The target is a putative biotin/lipoyl attachment domain from Pseudomonadota, with the sequence: MSDIKIDEALWASSIFPEGTLVRWLVPDGASVAAGHGIAVVRIEDALHEITAPSDGRITIVAGENSVVDPGALIATLSE

The starting binder is an antibody Fv, made of VH and VL: VH: QVQLQESGPGLVKPSETLSLTCTVSGFSVSGDQWHWVRQAPGKGLEWLGVIYNNGSTAYNTPFTSRLTISVDTSKNQFSLKLSSVTAADTAVYYCARQTSLTRYHWGQGTLVTVSS VL: EIVLTQSPDFQSVTPKEKVTITCRASQSVDKLLHWYQQKPDQSPKLLIKHATELASGIPSRFSGSGSGTDFTLTINSLEAEDAATYYCQQQLNALITFGQGTKLEIK

The predicted pose of the binder on its target:
Amino acid sequence: MSDIKIDEALWASSIFPEGTLVRWLVPDGASVAAGHGIAVVRIEDALHEITAPSDGRITIVAGENSVVDPGALIATLSE
Amino acid sequence: QVQLQESGPGLVKPSETLSLTCTVSGFSVSGDQWHWVRQAPGKGLEWLGVIYNNGSTAYNTPFTSRLTISVDTSKNQFSLKLSSVTAADTAVYYCARQTSLTRYHWGQGTLVTVSS
Amino acid sequence: EIVLTQSPDFQSVTPKEKVTITCRASQSVDKLLHWYQQKPDQSPKLLIKHATELASGIPSRFSGSGSGTDFTLTINSLEAEDAATYYCQQQLNALITFGQGTKLEIK
């Protein structure tokens, strides 16, 4: 089981420390393949598609429209 | 290369169930999200619904009582059943595979006519 | 349900003209608004993703702008091959909707 955290590097050129989880592309409990899009986060005016780091079953932690910070845990991935 | 092929009766009688199958080749149905979209002649695109690989579905609101989307992993297919059809359900029906927010792979579409 | 309303429904245009098509959403869709082109007897083709990003292989005469509820597709210097129907699509959630379409014809 591994944690899916939003990469802090997405804020590298931003002084605004908050993002918004705009959408989940897969439902809770779905099986995903590495590289598959799983969520969309907005930081300032840019959308970032978050991809699965490995194969596994996703458990969603952060809800849609929630505020997310650099390094936020948004889901876990289990085999 | 992934191919999607819609199949089913081209003619369906009013009040009966429209049943279509999308056969997937080159890739497993268990890895992605699978959509049905239709287009009545001379009209715009209408999204019907999606099925995810965990079996959950989301249906466009007008169709929630009539629409069933399902997956058959043994045949590498997913399907559409639309009950109680009328002439308003005459359309070209497309199946589509979604691999990211904006990446869709469309079938060629199949015309289904609802007529006595 | 998020309703997308396009304007105009139809436009007859001359080659080399600049064409502007608008899409208004009934509630904010952020930048999760996409534009598709559909020619007769073909499946839809993605032009613009995330309101402003040109899709792979699409000529640079196409551009998109907007965020929230008001979006615009622009075709600079229209070409004859651009005669088609254009749709906006939102994907804020799983309940996807399309605009009613804008048909462009060449004079």

The site spans several target strands and their adjoining loops. One stretch runs from Val22 and Arg23 through the loop at Leu25 to Asp28, then along a short strand to Ala33, His36 and Gly37. Nearby, hydrophobic Val40 and Leu47 lie among charged Arg42, Asp45 and Glu49.

Binder residues are marked VH or VL, and unmarked residues belong to the target. Numbering is sequential along each chain and follows no antibody scheme. All structures and binding outcomes here are computed, not measured.

## Trial 1: VH 33 and VL 92

VH glutamine 33 to valine in CDR-H1 is paired with VL leucine 92 to proline in CDR-L3. Predicted affinity is lower than for the starting design, which stays. Valine gives up a hydrogen-bonding amide and proline restricts the backbone, but neither design is placed reliably on the target, so contacts cannot explain the result.

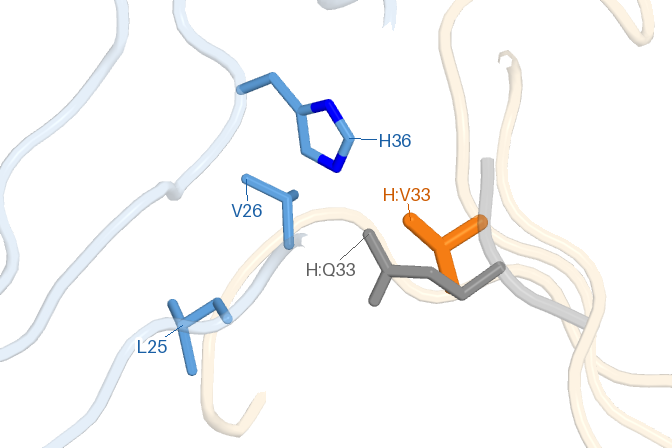
VH glutamine 33 to valine, with the old side chain gray, the new one orange, and target Leu25, Val26 and His36 blue. In every panel, a dashed line is a polar contact in that particular model; the text goes by what most predictions agree on, which may be fewer bonds.

## Trial 2: VL 30 and 31

In CDR-L1, VL aspartate 30 to tyrosine comes with VL lysine 31 to isoleucine. The pair is predicted to be harmful and is dropped. Two charges give way to more hydrophobic side chains, though with the binding mode still uncertain, the loss cannot be traced to an interaction.

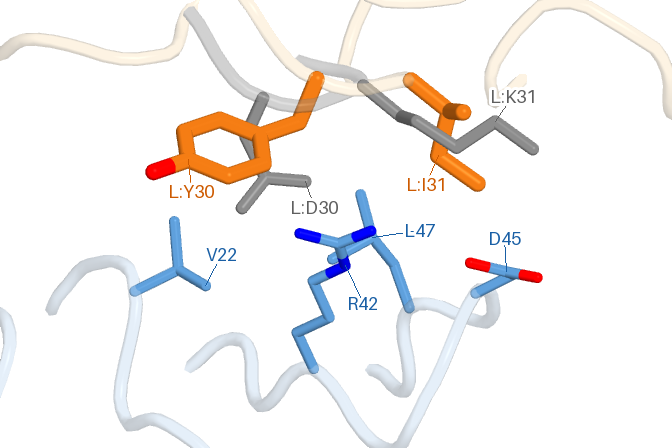
VL aspartate 30 to tyrosine and VL lysine 31 to isoleucine, with target Val22, Arg42, Asp45 and Leu47.

## Trial 3: VL 30 and 94

VL aspartate 30 to tyrosine now accompanies VL alanine 94 to leucine in CDR-L3. This is expected to reduce affinity, so the start remains the best design so far. Again there is no dependable complex to inspect. The tyrosine is a suspect, being common to two unfavorable pairs, but neither isolates it.

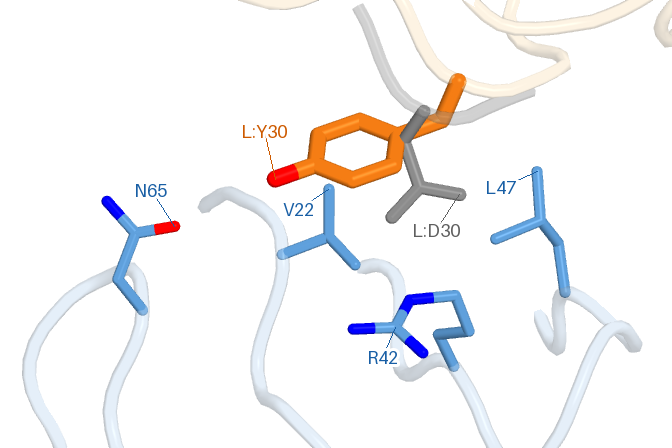
VL aspartate 30 to tyrosine, with target Val22, Arg42, Leu47 and Asn65.

## Trial 4: VL 93

The single mutation is VL asparagine 93 to threonine, in CDR-L3. Predicted affinity is higher, and the threonine is carried forward. The Fv now takes a well-defined position, with the backbone of VL Thr93 hydrogen-bonded to target Arg23. Because that bond uses the main chain, the branched side chain may help indirectly, by favoring a suitable loop shape.

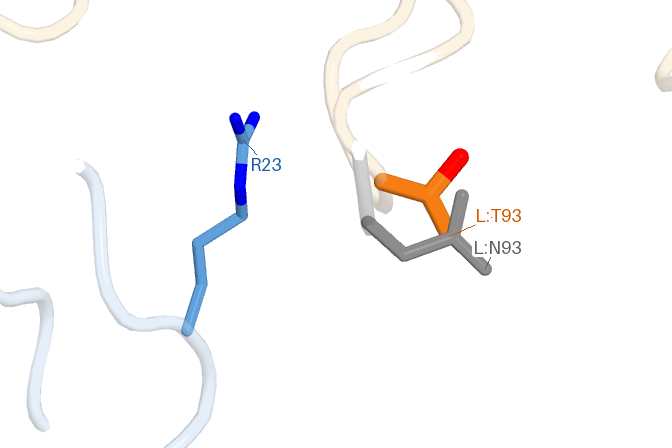
VL asparagine 93 to threonine, with target Arg23.

## Trial 5: VH 32 and 53

VH aspartate 32 to serine in CDR-H1 is combined with VH asparagine 53 to isoleucine in CDR-H2. Predicted affinity is far lower, and neither is kept.

In the best design so far, VH Asp32 hydrogen-bonds to target His36, while VH Asn53 rests against Ser31 and bonds to its backbone. The variant can no longer be placed with confidence. Serine may be a poorer partner for the histidine, and the isoleucine side chain cannot hydrogen-bond, so either could be responsible.

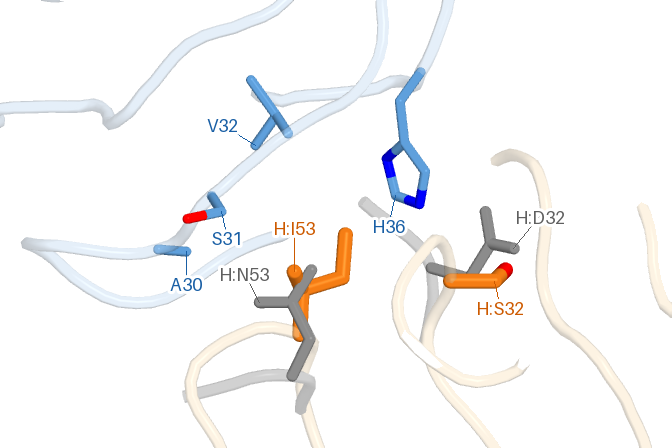
VH asparagine 53 to isoleucine and VH aspartate 32 to serine, with target Ala30, Ser31, Val32 and His36.

## Trial 6: VH 31 and 100

VH glycine 31 to isoleucine in CDR-H1 comes with VH serine 100 to glycine in CDR-H3. Together they are expected to enhance affinity, and both are retained.

VH position 31 trades a backbone hydrogen bond to His36 for packing against Val32. VH position 100 only grazes Leu25, Gly37 and Glu49, before and after. Elsewhere, VH Phe27 and VH Asp32 settle against His36, and VH Leu101 against Val40. Added nonpolar contact is a plausible explanation, although the glycine may also help CDR-H3 adjust.

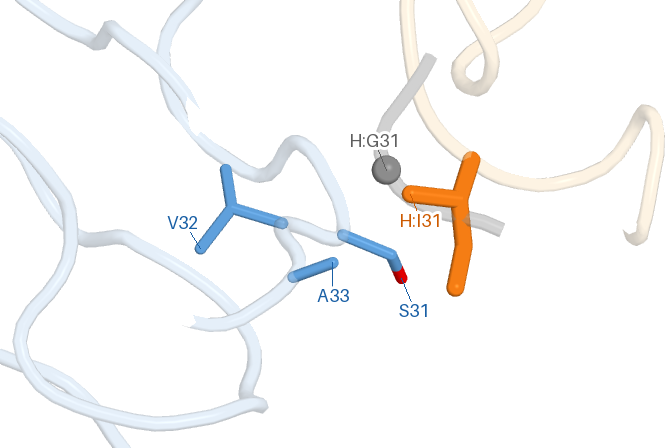
VH glycine 31 to isoleucine, with target Ser31, Val32 and Ala33.

## Trial 7: VH 53

VH asparagine 53 to serine is predicted to be helpful and joins the best design so far. Serine gives up packing against Ala30 but keeps both the contact with target Ser31 and the hydrogen bond to its backbone. Meanwhile VH Ile31 reaches Ser31, and VH Asn54 gains a bond to the backbone of Asp28. The shorter polar side chain seems to let its neighbors fit more closely.

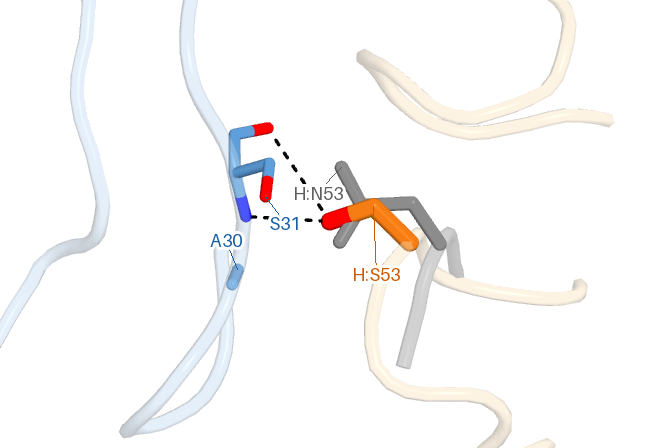
VH asparagine 53 to serine, with target Ala30 and Ser31.

## Trial 8: VH 53 and VL 53

VH serine 53 to threonine is tried with VL glutamate 53 to arginine in CDR-L2. Predicted affinity is lower, so both are set aside. Threonine preserves the bond to the Ser31 backbone but loses the packing there, perhaps because its extra methyl fits poorly. VL position 53 merely brushes Leu47 in either form, though its charge reversal could act at a distance.

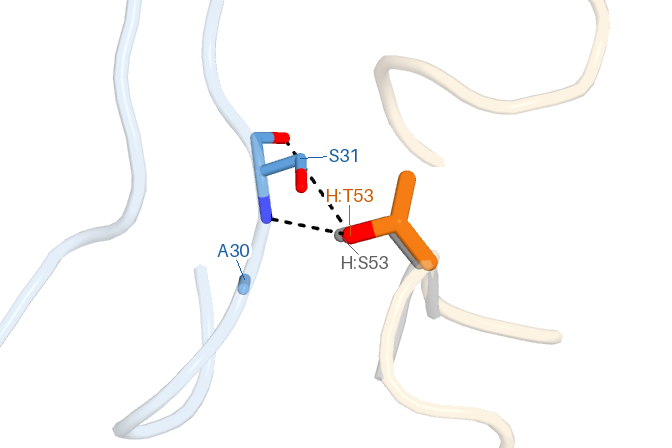
VH serine 53 to threonine, with target Ala30 and Ser31.

## Trial 9: VH 54 and VL 92

VH asparagine 54 to leucine in CDR-H2 accompanies VL leucine 92 to histidine. The combination is predicted to be very harmful and is discarded. VH Asn54 lies against Pro27 and bonds to the Asp28 backbone, whereas leucine does neither and contacts Gly29 instead. VL position 92 stays peripheral, skimming Val22 and Arg23 before and only Arg23 after. The lost hydrogen bond probably matters, but the histidine may contribute.

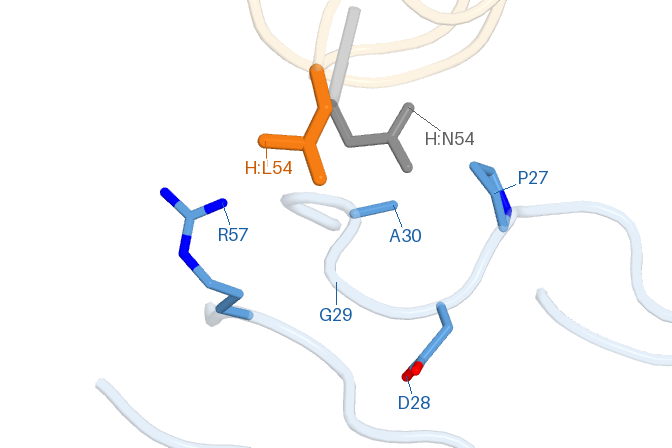
VH asparagine 54 to leucine, with target Pro27, Asp28, Gly29, Ala30 and Arg57.

## Trial 10: VH 54 and VL 32

VH asparagine 54 to glutamine is paired with VL leucine 32 to tyrosine in CDR-L1. This is expected to reduce affinity sharply, and the best design so far stands.

Glutamine keeps the Pro27 and Asp28 interactions and extends to Gly29 and Ala30. Tyrosine, like leucine, sits against Leu47. However, although VL Gln91 gains packing with Arg23, packing is lost between VH Leu101 and Val40, VL Asp30 and Arg42, and VL Lys31 and Leu47. The larger ring may be displacing its neighbors.

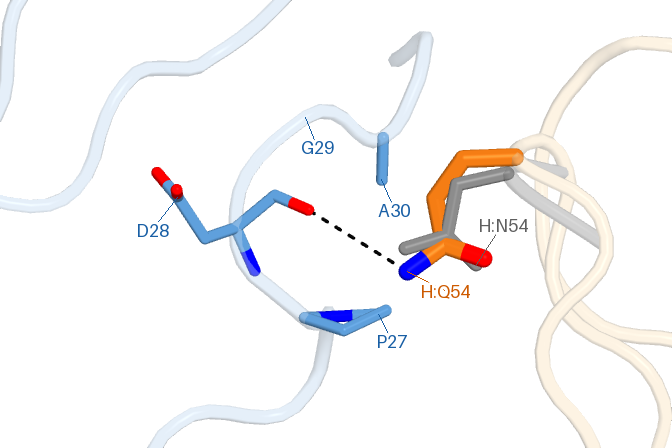
VH asparagine 54 to glutamine, with target Pro27, Asp28, Gly29 and Ala30.

## Trial 11: VH 33 and 103

The mutations are VH glutamine 33 to asparagine and, in CDR-H3, VH arginine 103 to lysine. Predicted affinity is higher, and both go forward. The shorter amide still bonds to the backbone of Leu25. The arginine lies at the fringe of Gly35, His36 and Glu49, while the lysine makes no consistent contact. These small differences do not explain the gain or assign it to either mutation.

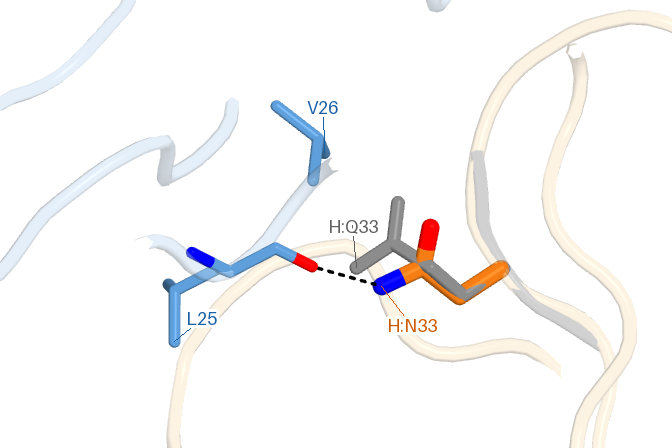
VH glutamine 33 to asparagine, with target Leu25 and Val26.

## Trial 12: VH 54

VH asparagine 54 to leucine, this time alone, is predicted to be harmful and is not adopted. Leucine lies against Gly29 and Ala30, giving up Pro27 and the bond to the Asp28 backbone, and VH Ser53 loses its packing with Ser31. This suggests that the exposed main chain of the target loop needs a polar partner, which hydrophobic contact does not replace.

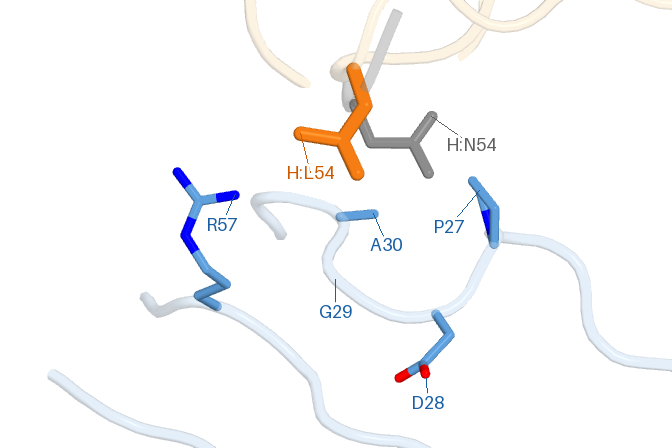
VH asparagine 54 to leucine, with target Pro27, Asp28, Gly29, Ala30 and Arg57.

## Trial 13: VH 33 and 99

VH asparagine 33 to glutamine, a reversion, comes with VH threonine 99 to proline in CDR-H3. Predicted affinity is lower, and neither is retained. Both positions keep their interactions: VH 33 with the Leu25 backbone, and VH 99 with His36 and the Gly37 backbone. VL Leu32 gains Val22, but VH Leu101 loses Val40. Proline may reshape CDR-H3, or the reversion may undo an earlier gain.

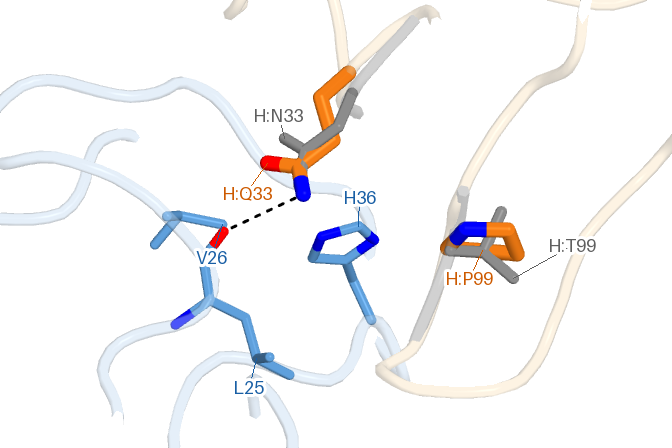
VH threonine 99 to proline and VH asparagine 33 to glutamine, with target Leu25, Val26 and His36.

## Trial 14: VH 27 and 33

CDR-H1 receives VH phenylalanine 27 to tryptophan and VH asparagine 33 to tyrosine. They are expected to reduce affinity greatly and are dropped.

Tryptophan presses against Ala33 and His36, which phenylalanine hardly reaches in the best design so far. Tyrosine contacts Val26 and bonds to the backbone of Gly37 in place of Leu25. At the same time, VH Ile31 loses its packing with Ser31, as does VH Asn54 with Pro27. The added bulk appears to make local contacts at the expense of the wider fit.

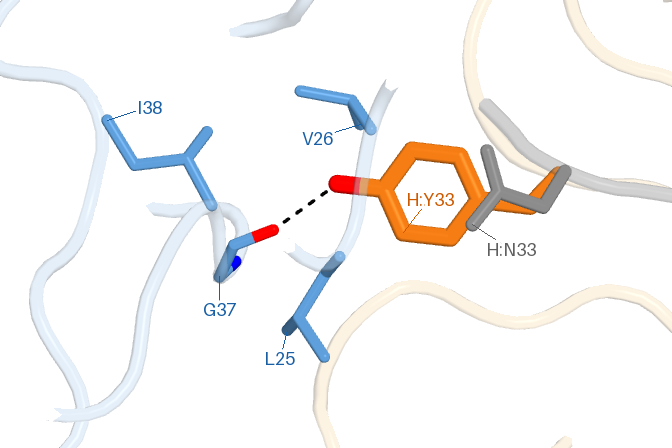
VH asparagine 33 to tyrosine, with target Leu25, Val26, Gly37 and Ile38.

## Trial 15: VH 54

On its own, VH asparagine 54 to glutamine is predicted to be harmless but no improvement, so asparagine stays. The longer amide retains Pro27 and the Asp28 backbone bond, and adds packing with Gly29 and Ala30 to no evident benefit. This points to VL Tyr32 as the likelier cause of the drop in trial 10, although the background has since changed.

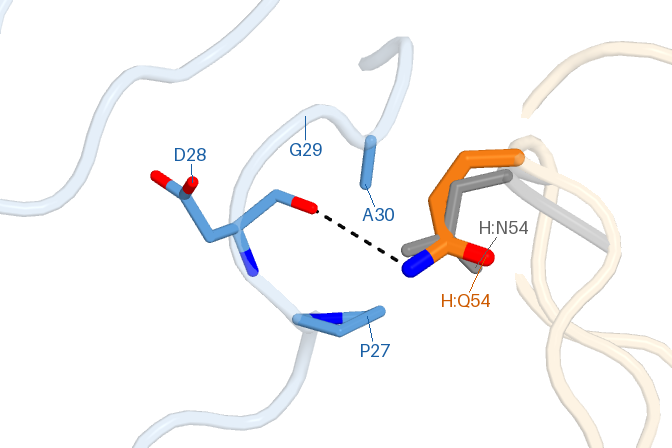
VH asparagine 54 to glutamine, with target Pro27, Asp28, Gly29 and Ala30.

## Trial 16: VH 31 and 99

VH isoleucine 31 to valine and VH threonine 99 to serine leave predicted affinity about the same, and neither is taken up. Each side chain loses a carbon without losing a partner. Valine still covers Ser31, Val32 and Ala33, and serine keeps the His36 packing and the main-chain bond with Gly37.

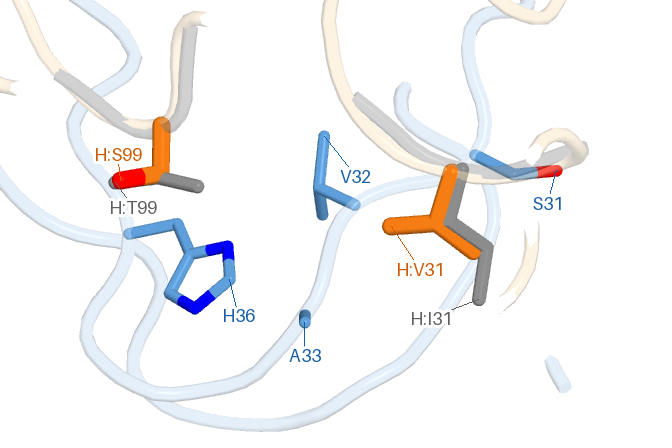
VH isoleucine 31 to valine and VH threonine 99 to serine, with target Ser31, Val32, Ala33 and His36.

## Trial 17: VH 99

VH threonine 99 to tyrosine is predicted to be roughly neutral, and threonine remains. Tyrosine likewise lies against His36 and bonds backbone to backbone with Gly37. That bond needs no particular side chain, which may explain the tolerance for such different sizes.

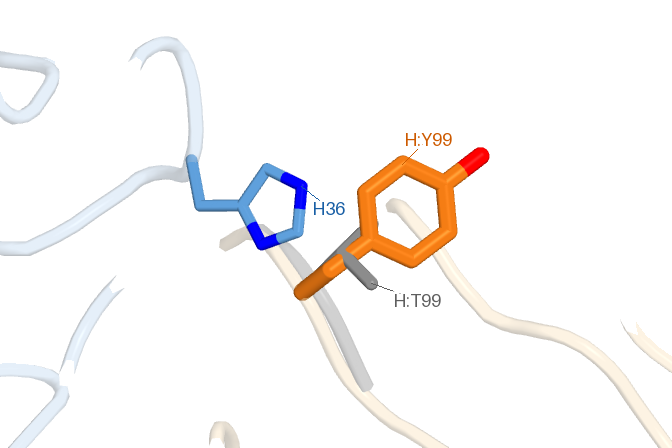
VH threonine 99 to tyrosine, with target His36.

## What the target asks of a binder

The best design overall comes from trial 11: VH: QVQLQESGPGLVKPSETLSLTCTVSGFSVSIDNWHWVRQAPGKGLEWLGVIYSNGSTAYNTPFTSRLTISVDTSKNQFSLKLSSVTAADTAVYYCARQTGLTKYHWGQGTLVTVSS VL: EIVLTQSPDFQSVTPKEKVTITCRASQSVDKLLHWYQQKPDQSPKLLIKHATELASGIPSRFSGSGSGTDFTLTINSLEAEDAATYYCQQQLTALITFGQGTKLEIK

It differs from the start by VH Ile31, Asn33, Ser53, Gly100 and Lys103, and by VL Thr93. Its predicted affinity is far higher, and its interface is modelled with confidence.

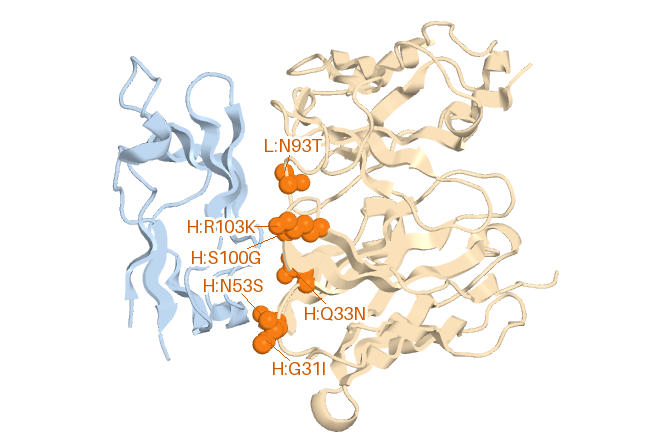
The final complex, with the target pale blue, the binder pale orange, and side chains that differ from the start as orange spheres.

The predictions favor compact polar side chains facing the target's exposed backbone: VH Asn33 at Leu25, VH Ser53 at Ser31, and either asparagine or glutamine at VH 54 for Asp28. Around these, they favor a branched aliphatic residue at VH 31, isoleucine or valine, over Ser31 to Ala33. VH Tyr52 rests against Pro27, and VH Asp32 bonds to His36.

Main-chain hydrogen bonds also carry the modelled interface, linking VH Thr99 to Gly37, VH Leu101 to Glu49, and VL Gln91 and VL Thr93 to Arg23. Threonine is favored over asparagine at VL 93, while VH 99 also accepts serine or tyrosine. VH Leu101 covers hydrophobic Leu25 and Val40, and VL Lys31, VL Leu32 and VL His50 surround Leu47. Beside them, VL Asp30 forms a salt bridge with Arg42, and VL Lys31 bonds to the Asp45 backbone.

The clearest thing to avoid is leucine in place of the VH 54 amide. On the less direct evidence of paired mutations, the predictions also disfavor larger aromatics at VH 27, VH 33, VL 30 and VL 32, branched side chains at VH 53, and proline at VH 99 or VL 92. Throughout, they favor preserving the fit of neighboring loops over adding contact at any one position.